Side-chain replacements in a minibinder against a HicB family protein

The target is a bacterial HicB family protein: MQIKDYLNLPYSIITKKIHDESGVYYYAQVKELDGCQSSGETLEEVYTNIYEAMEGWIEAKLENGFTIPMPQDENNYSGKFLLRLPKSLHKELALNAEHEGVSLNQYVLYRLS

The starting minibinder is: GLTIKEKDKLILKYIKELQRLAAKMFPAILEGDKAKAQELANQLDALQESIPPEVKAFVNDPHEKFMGEMFEWAQEKLAQ

A model of the two together, with the target as the first chain:
């Protein structure tokens, strides 16, 4: 598999908003890939940065013939389910996602993380 | 000082290079290529020393996790 194929796999990206001595920022990590982490000033930026971190992490391993850990959804979970929402909640989530510059799916994952 | 955006870019740049070097160094150690392993270790040390203080913790945390994974890999190879 090539790097781009791994980037399309449903890795578990955990994002958090952090308040510490460095200020307010976003942190993300890929659960299955130890040391695959990033930070960002905005939610959009941290999602961009985590994929760049994934690319570097996977490239370092592939260049040296290592096996890449697969996402946990291969343990009997597809990572997909149907969620039915009140129309007003759906609109609120979509508007918040747009405001943050991310997809609806990315915004929901941030809120559940 | 650096802006948050500049810090984030710098952190990512250091992490990627440290991971690249670590992934080369451990196989060189196991192959017994002492010269290559030492050269890569020196590059790793120099890069770590160059990390600006304001981003050091953010770089070291993922670096140590990646090094731990590489160390576990090496131990498994030696046990085979």
């Amino acid at each position: 598999m090539q790097i781009k194929d791994y980037l399309n796999l449903p890795y578990s990206i955990i994002t958090k908003k952090i308040h510490d001595e460095s200020g307010v920022y976003y942190y993300a990590q890929v659960k299955e890939l130890d040391g695959c982490q990033s930070s960002g000033e905005t939610l959009e930026e941290v999602y961009t940065n985590i994929y760049e971190a994934m690319e570097g992490w996977i490239e370092a391993k592939l260049e040296n013939g290592f096996t890449i850990p697969m996402p946990q959804d291969e343990n009997n979970y597809s990572g997909k389910f149907l969620l039915r929402l009140p129309k007003s909640l759906h609109k609120e989530l979509a508007l918040n996602a747009e405001h943050e510059g991310v997809s609806l799916n990315q915004y929901v994952l941030y809120r559940l993380s | 000082g650096l802006t948050i955006k500049e810090k984030d870019k710098l952190i990512l740049k250091y992490i990627k290079e440290l991971q690249r070097l670590a992934a080369k160094m451990f196989p060189a150690i196991l192959e017994g290529d002492k010269a290559k392993a030492q050269e890569l270790a020196n590059q790793l040390d120099a890069l770590q020393e160059s990390i600006p203080p304001e981003v050091k913790a953010f770089v070291n945390d993922p670096h140590e996790k990646f090094m731990g994974e590489m160390f576990e890999w090496a131990q498994e190879k030696l046990a085979q």

Every structure and every effect on binding here is computed, a judgment of a predicted interface with no measurement behind it.

1. How would you rate binder lysine 65 to serine: better binder, worse binder, or equivalent? A far worse binder than the starting design, by prediction. Lys65, in helix 3, lies against the target's Gly35 and hydrogen-bonds to its Gln37. With serine, the binder cannot be placed reliably on the target, so it is unclear whether those contacts are the reason. The starting design remains the incumbent, the best so far.

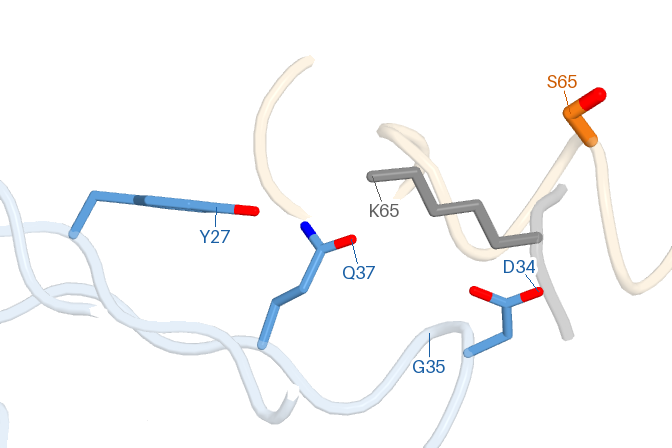
Binder lysine 65 to serine is laid onto the earlier pose near target Gly35 and Gln37, with the old side chain gray, the new one orange and target residues blue. Each close-up shows one of several predicted models, with close polar atoms joined by dashes; the discussion ignores those that don't recur across predictions.

2. Does a variant with aspartate 8 to asparagine, leucine 12 to proline, phenylalanine 66 to tyrosine and glutamate 69 to lysine bind less or more avidly than the incumbent? Far less avidly, the prediction says. In the incumbent, Asp8 hydrogen-bonds to target Ser39, Leu12 rests on a target helix, and Phe66 and Glu69 meet target Trp57 and Lys61. The variant has no dependable pose. Proline may disrupt helix 1, and lysine could turn the salt bridge with Lys61 into a repulsion, but neither is tested alone.

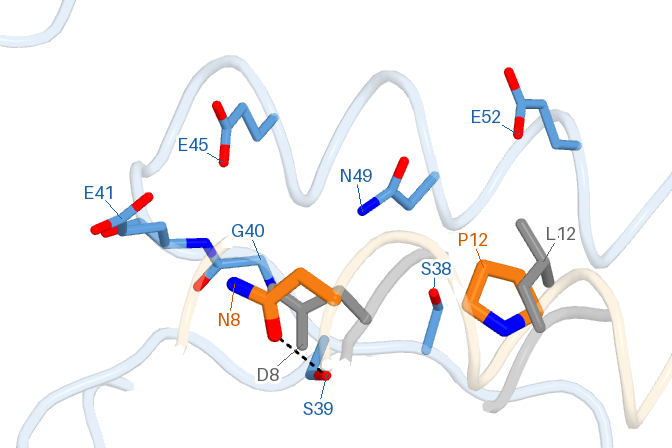
Binder aspartate 8 to asparagine and leucine 12 to proline appear near target Ser39, Glu41, Asn49 and Glu52.

3. Should lysine 65 to alanine go into an affinity-maturation round? It is optional, as predicted binding is about the same. Alanine only grazes target Asp34 and Gly35 and gives up the hydrogen bond to Gln37, while binder Asp8 loses some contact too. The lysine's bond therefore looks dispensable, and the contacts do not explain why serine fares so much worse. The incumbent keeps Lys65.

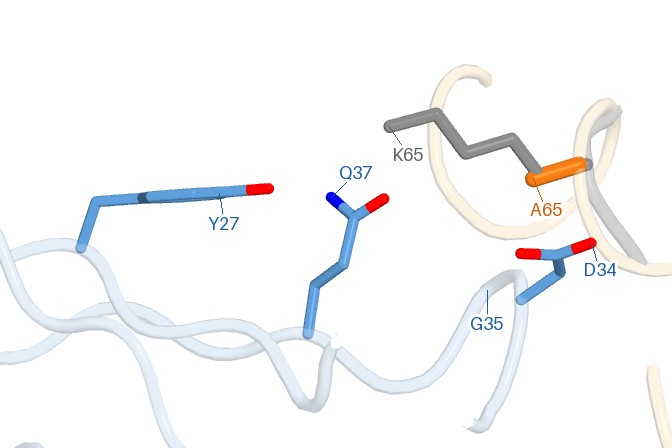
Binder lysine 65 to alanine is shown beside target Asp34, Gly35 and Gln37.

4. Can you tell whether tryptophan 73 to valine improves or worsens binding? It is predicted to worsen it greatly. Trp73, in the binder's helix 3, leans against Phe66 in a target loop, and the valine variant finds no convincing placement. Valine is hydrophobic too, but this short, branched side chain may be unable to reach the loop, and it is less at home in a helix.

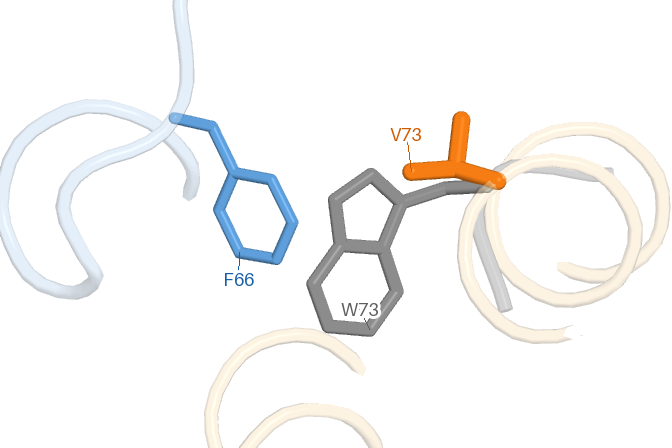
Binder tryptophan 73 to valine is laid onto the earlier pose next to target Phe66.

5. Take lysine 9 to arginine, phenylalanine 58 to histidine, aspartate 61 to asparagine and glutamate 69 to tyrosine together: better binder, worse binder, or equivalent? A much worse binder, as modelled, with no trustworthy pose. The incumbent's Lys9 hardly reaches the target, but its Phe58 touches target Tyr25, its Asp61 hydrogen-bonds to target Gln37, and its Glu69 pairs with target Lys61. Tyrosine cannot keep that salt bridge, which is one possible cause among several.

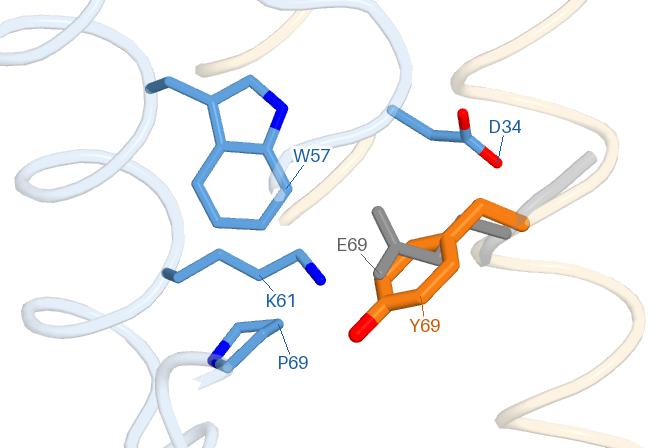
Binder glutamate 69 to tyrosine is laid onto the earlier pose among target Asp34, Trp57 and Lys61.

6. Would you expect the glutamine 19 to leucine variant to bind less or more avidly than the incumbent? Much less avidly, according to the calculation. Gln19, in helix 1, hydrogen-bonds to the backbone of target Gly35. Leucine has similar bulk but no polar group, and the complex becomes uncertain. This suggests that the position needs a side chain able to reach the target with a polar tip.

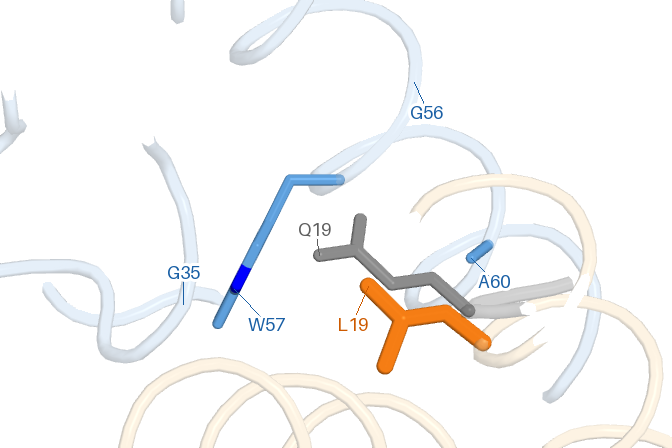
Binder glutamine 19 to leucine is laid onto the earlier pose near target Gly35, Trp57 and Ala60.

7. Do lysine 5 to tyrosine, proline 62 to threonine, lysine 65 to leucine and methionine 70 to isoleucine belong in affinity maturation? No, together they are predicted to undermine binding severely. In the incumbent, Lys5 skims target Glu41 and Glu45, Pro62 and Lys65 meet target Gly35 and Gln37, and Met70 touches target Phe66. Putting beta-branched threonine and isoleucine into helix 3 might disturb that fit, but no reliable structure emerges, and the blame cannot be divided.

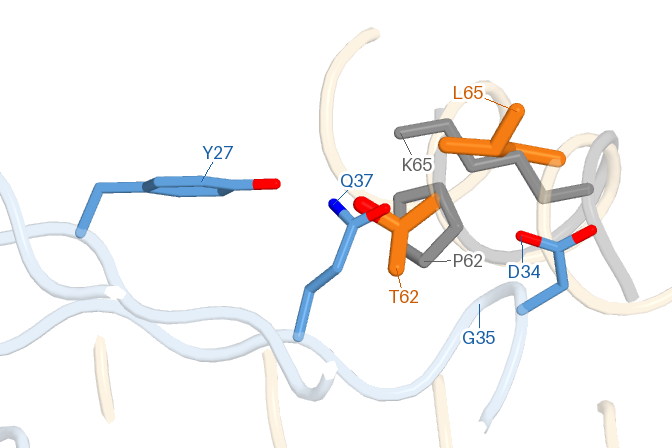
Binder lysine 65 to leucine and proline 62 to threonine are laid onto the earlier pose by target Gly35 and Gln37.

8. Does proline 62 to serine improve or worsen binding? It improves predicted binding, and this variant becomes the incumbent. Proline rests against target Gly35 and Gln37 but cannot donate a hydrogen bond, whereas serine bonds to the Gly35 backbone. The pose shifts as well: binder Ile4 meets target Tyr25, binder Lys7 bonds to target Ser22, and binder Gln19 moves its bond from the backbone of target Gly35 to that of Trp57. Binder Pro27 loses target Phe66. The gain may come from both the new bond and the reseating.

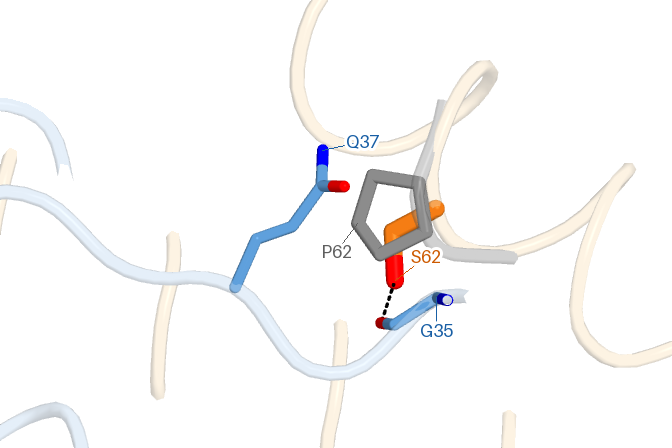
Binder proline 62 to serine is shown with target Gly35 and Gln37, the old binder laid onto the new pose.

9. What does leucine 44 to histidine give: a better binder, a worse one, or an equivalent? A worse one, by prediction. Leu44, in helix 2, sits against target Asn105, while histidine makes no lasting contact. Binder Phe26 also loses target Val108 and Leu112, and binder Ile29 loses target Leu109. The more polar ring probably unsettles the packing against this largely hydrophobic stretch of target helix.

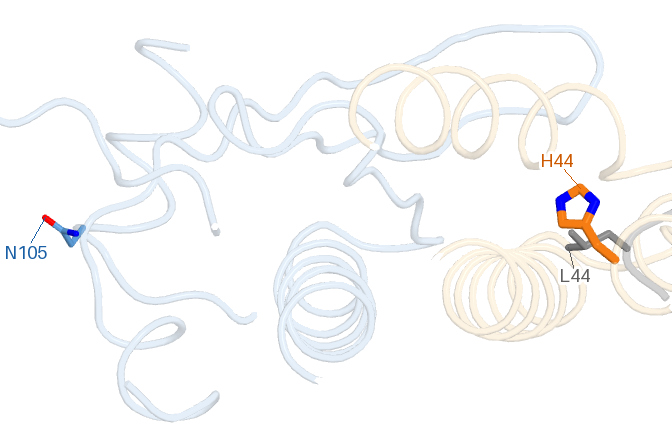
Binder leucine 44 to histidine is shown beside target Asn105.

10. With serine 62 to asparagine, does the variant bind less or more avidly than the incumbent? Far less avidly, as computed. Ser62 hydrogen-bonds to the backbone of target Gly35, and with asparagine no pose can be trusted. The larger side chain may fit less easily here, but asparagine can form hydrogen bonds too, so the contacts leave the size of the drop unexplained.

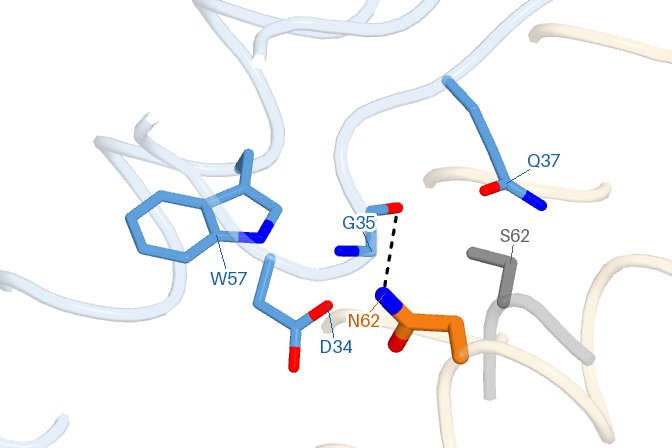
Binder serine 62 to asparagine appears with target Asp34, Gly35, Gln37 and Trp57.

11. Should glutamine 19 to threonine be taken into affinity maturation? No, it is expected to weaken binding sharply. The incumbent's Gln19 lies against target Trp57 and bonds to its backbone, while the variant cannot be positioned with confidence. Threonine is polar but short. Taken with the leucine result, this suggests that length and polarity both matter.

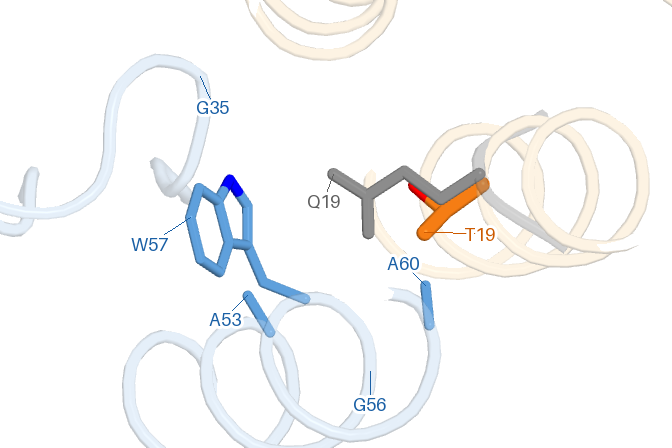
Binder glutamine 19 to threonine appears near target Gly35, Gly56, Trp57 and Ala60.

12. Can you say whether lysine 7 to glutamine, alanine 23 to threonine, leucine 44 to methionine and glutamate 69 to aspartate improve or worsen binding? They worsen predicted binding greatly, leaving no credible pose. In the incumbent, these positions meet target Ser22, Ala60, Asn105 and Lys61, respectively. Threonine could crowd the close approach that binder Ala23 makes to the target helix, although this variant cannot single out any replacement.

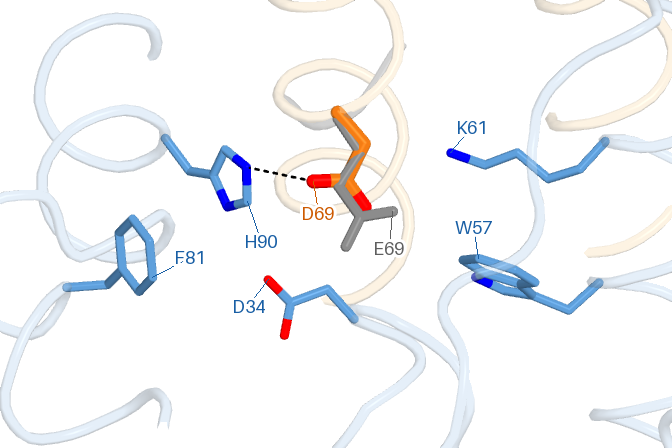
Binder glutamate 69 to aspartate is shown among target Asp34, Trp57 and Lys61.

13. Will a variant with aspartate 8 to alanine, leucine 12 to arginine, serine 62 to asparagine and tryptophan 73 to glutamate bind less or more avidly than the incumbent? Less avidly, the prediction says. Binder Ala8 still touches target Gly40 but loses the aspartate's hydrogen bonds to Ser39 and the neighboring backbone. Binder Arg12 forms a salt bridge with target Glu52, binder Asn62 keeps the bond to target Gly35, and binder Glu73 bonds to target Thr67. New polar contacts thus do not guarantee a gain, and the losses at position 8 may outweigh them.

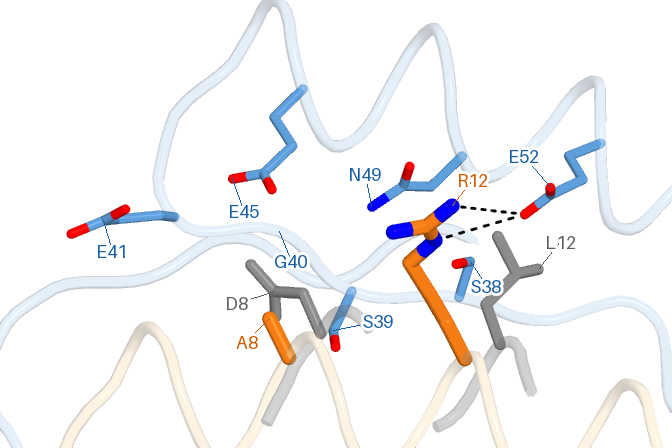
Binder aspartate 8 to alanine and leucine 12 to arginine appear with target Ser39, Gly40, Asn49 and Glu52.

14. Consider aspartate 8 to arginine, proline 27 to threonine, glutamine 48 to phenylalanine and histidine 63 to tyrosine: is binding less or more avid? Far less avid, as modelled, and the placement is unreliable. Arginine might seem suited to the target's Glu41 and Glu45, yet it is unlikely to reproduce the close hydrogen bonds of binder Asp8. The incumbent's Pro27 touches target Asn64, and its Gln48 and His63 both bond to target Asn105, so the damage could arise in several places.

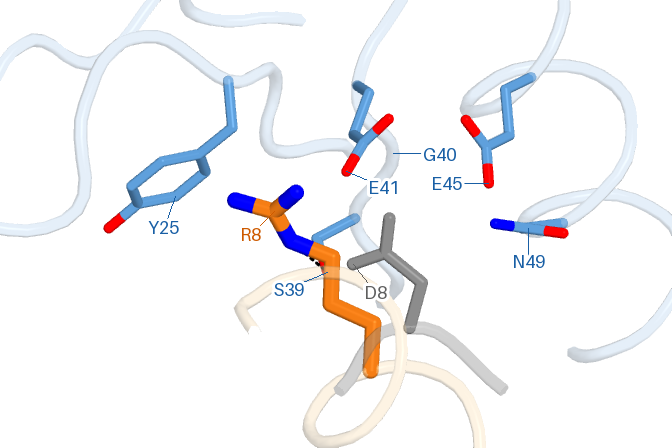
Binder aspartate 8 to arginine is shown near target Ser39, Gly40, Glu41 and Glu45.

15. Should isoleucine 15 to glutamine, aspartate 61 to threonine, glutamate 69 to aspartate and tryptophan 73 to glutamate go into affinity maturation? Yes, they boost predicted binding greatly, and all four pass into the new incumbent. Where binder Ile15 only brushes target Gln37, glutamine bonds to its backbone. Binder Glu73 keeps contact with target Phe66 and adds bonds to the side chain and backbone of target Thr67. Binder Asp69 retains the salt bridge to target Lys61, while Thr61 gives up the bond to target Gln37. The pose shifts, returning binder Pro27 to target Phe66 and breaking the bond from binder Gln19 to target Trp57. The new hydrogen bonds are plausible contributors, but the credit belongs to the set.

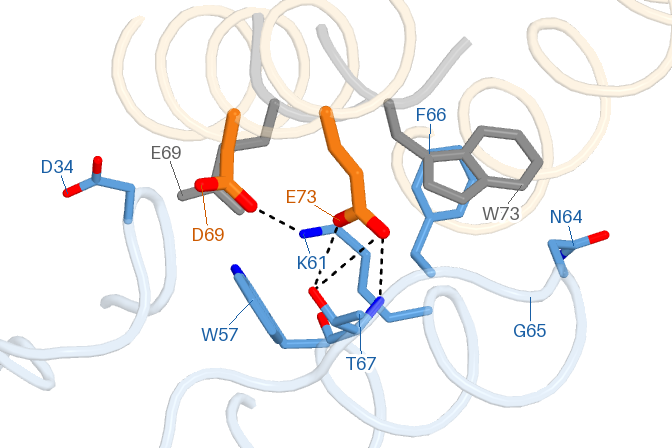
Binder glutamate 69 to aspartate and tryptophan 73 to glutamate appear with target Lys61, Phe66 and Thr67.

16. Does aspartate 8 to glutamine improve or worsen binding? It worsens it greatly, by prediction. Glutamine removes a negative charge close to target Glu45 and still lies against target Ser39 and Gly40, but the hydrogen bonds to Ser39 and the Glu41 backbone disappear. The short aspartate's bonding geometry apparently matters more than relief from the repulsion.

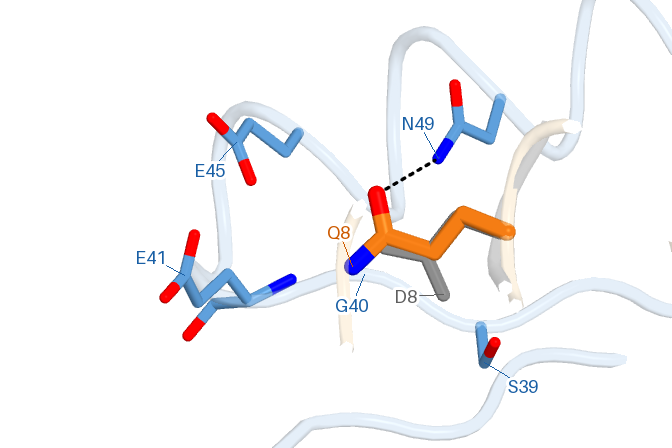
Binder aspartate 8 to glutamine is shown beside target Ser39, Gly40, Glu41 and Glu45.

17. How would you judge proline 27 to alanine: better binder, worse binder, or equivalent? A better binder, as computed, and the replacement is kept. Alanine touches target Phe66 just as proline does. The gains lie elsewhere: neighboring binder Phe26 picks up target Phe66 and Val108, and binder Gln15 adds a bond to the side chain of target Gln37. Removing a proline may let helix 1 settle more closely against the target.

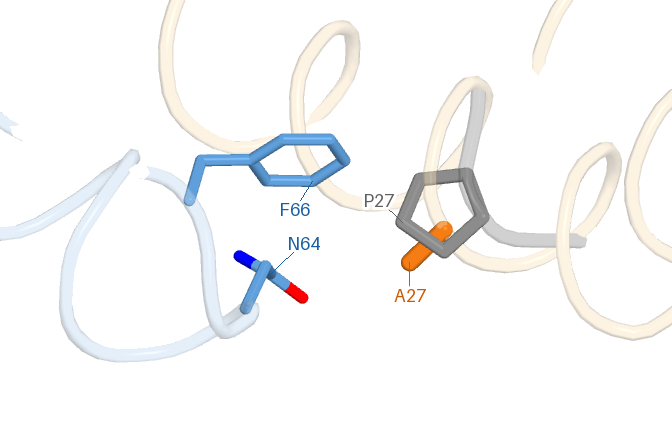
Binder proline 27 to alanine is shown with target Asn64 and Phe66, the old binder laid onto the new pose.

The best design overall is variant 17, which carries Gln15, Ala27, Thr61, Ser62, Asp69 and Glu73. It is predicted to bind far better than the start, with a confidently modelled interface.

Its sequence is: GLTIKEKDKLILKYQKELQRLAAKMFAAILEGDKAKAQELANQLDALQESIPPEVKAFVNTSHEKFMGDMFEEAQEKLAQ

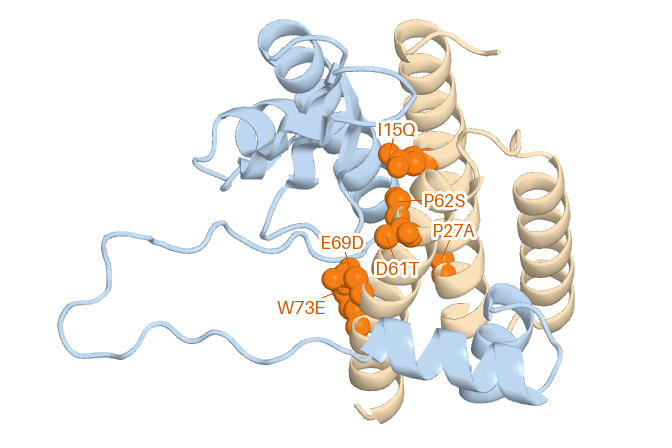
The whole final complex shows the target in pale blue and the binder in pale orange, with side chains that differ from the start as orange spheres.

Against this target, the predictions favor polar side chains of the right length along the strand and loops from Gly35 to Glu41. On the binder, that means aspartate at 8 to bond with target Ser39, and serine at 62 to bond with the backbone of target Gly35. Single replacements also support binder glutamine at 19 against target Trp57, alanine over proline at 27 against target Phe66, and leucine at 44 against target Asn105. Supported only as part of a group are binder glutamine at 15 for target Gln37, aspartate at 69 for target Lys61, and glutamate at 73 for target Thr67.

Around these, the favored model keeps hydrophobic packing: binder Leu12 and Phe66 lie on the target helix bearing Ala53 and Trp57, and binder Phe26, Ile29, Met67 and Phe71 cover the patch around target Val108, Leu109 and Leu112. Binder position 65 accepts lysine or alanine. The predictions disfavor glutamine at 8, leucine or threonine at 19, histidine at 44, asparagine at 62, serine at 65 and valine at 73.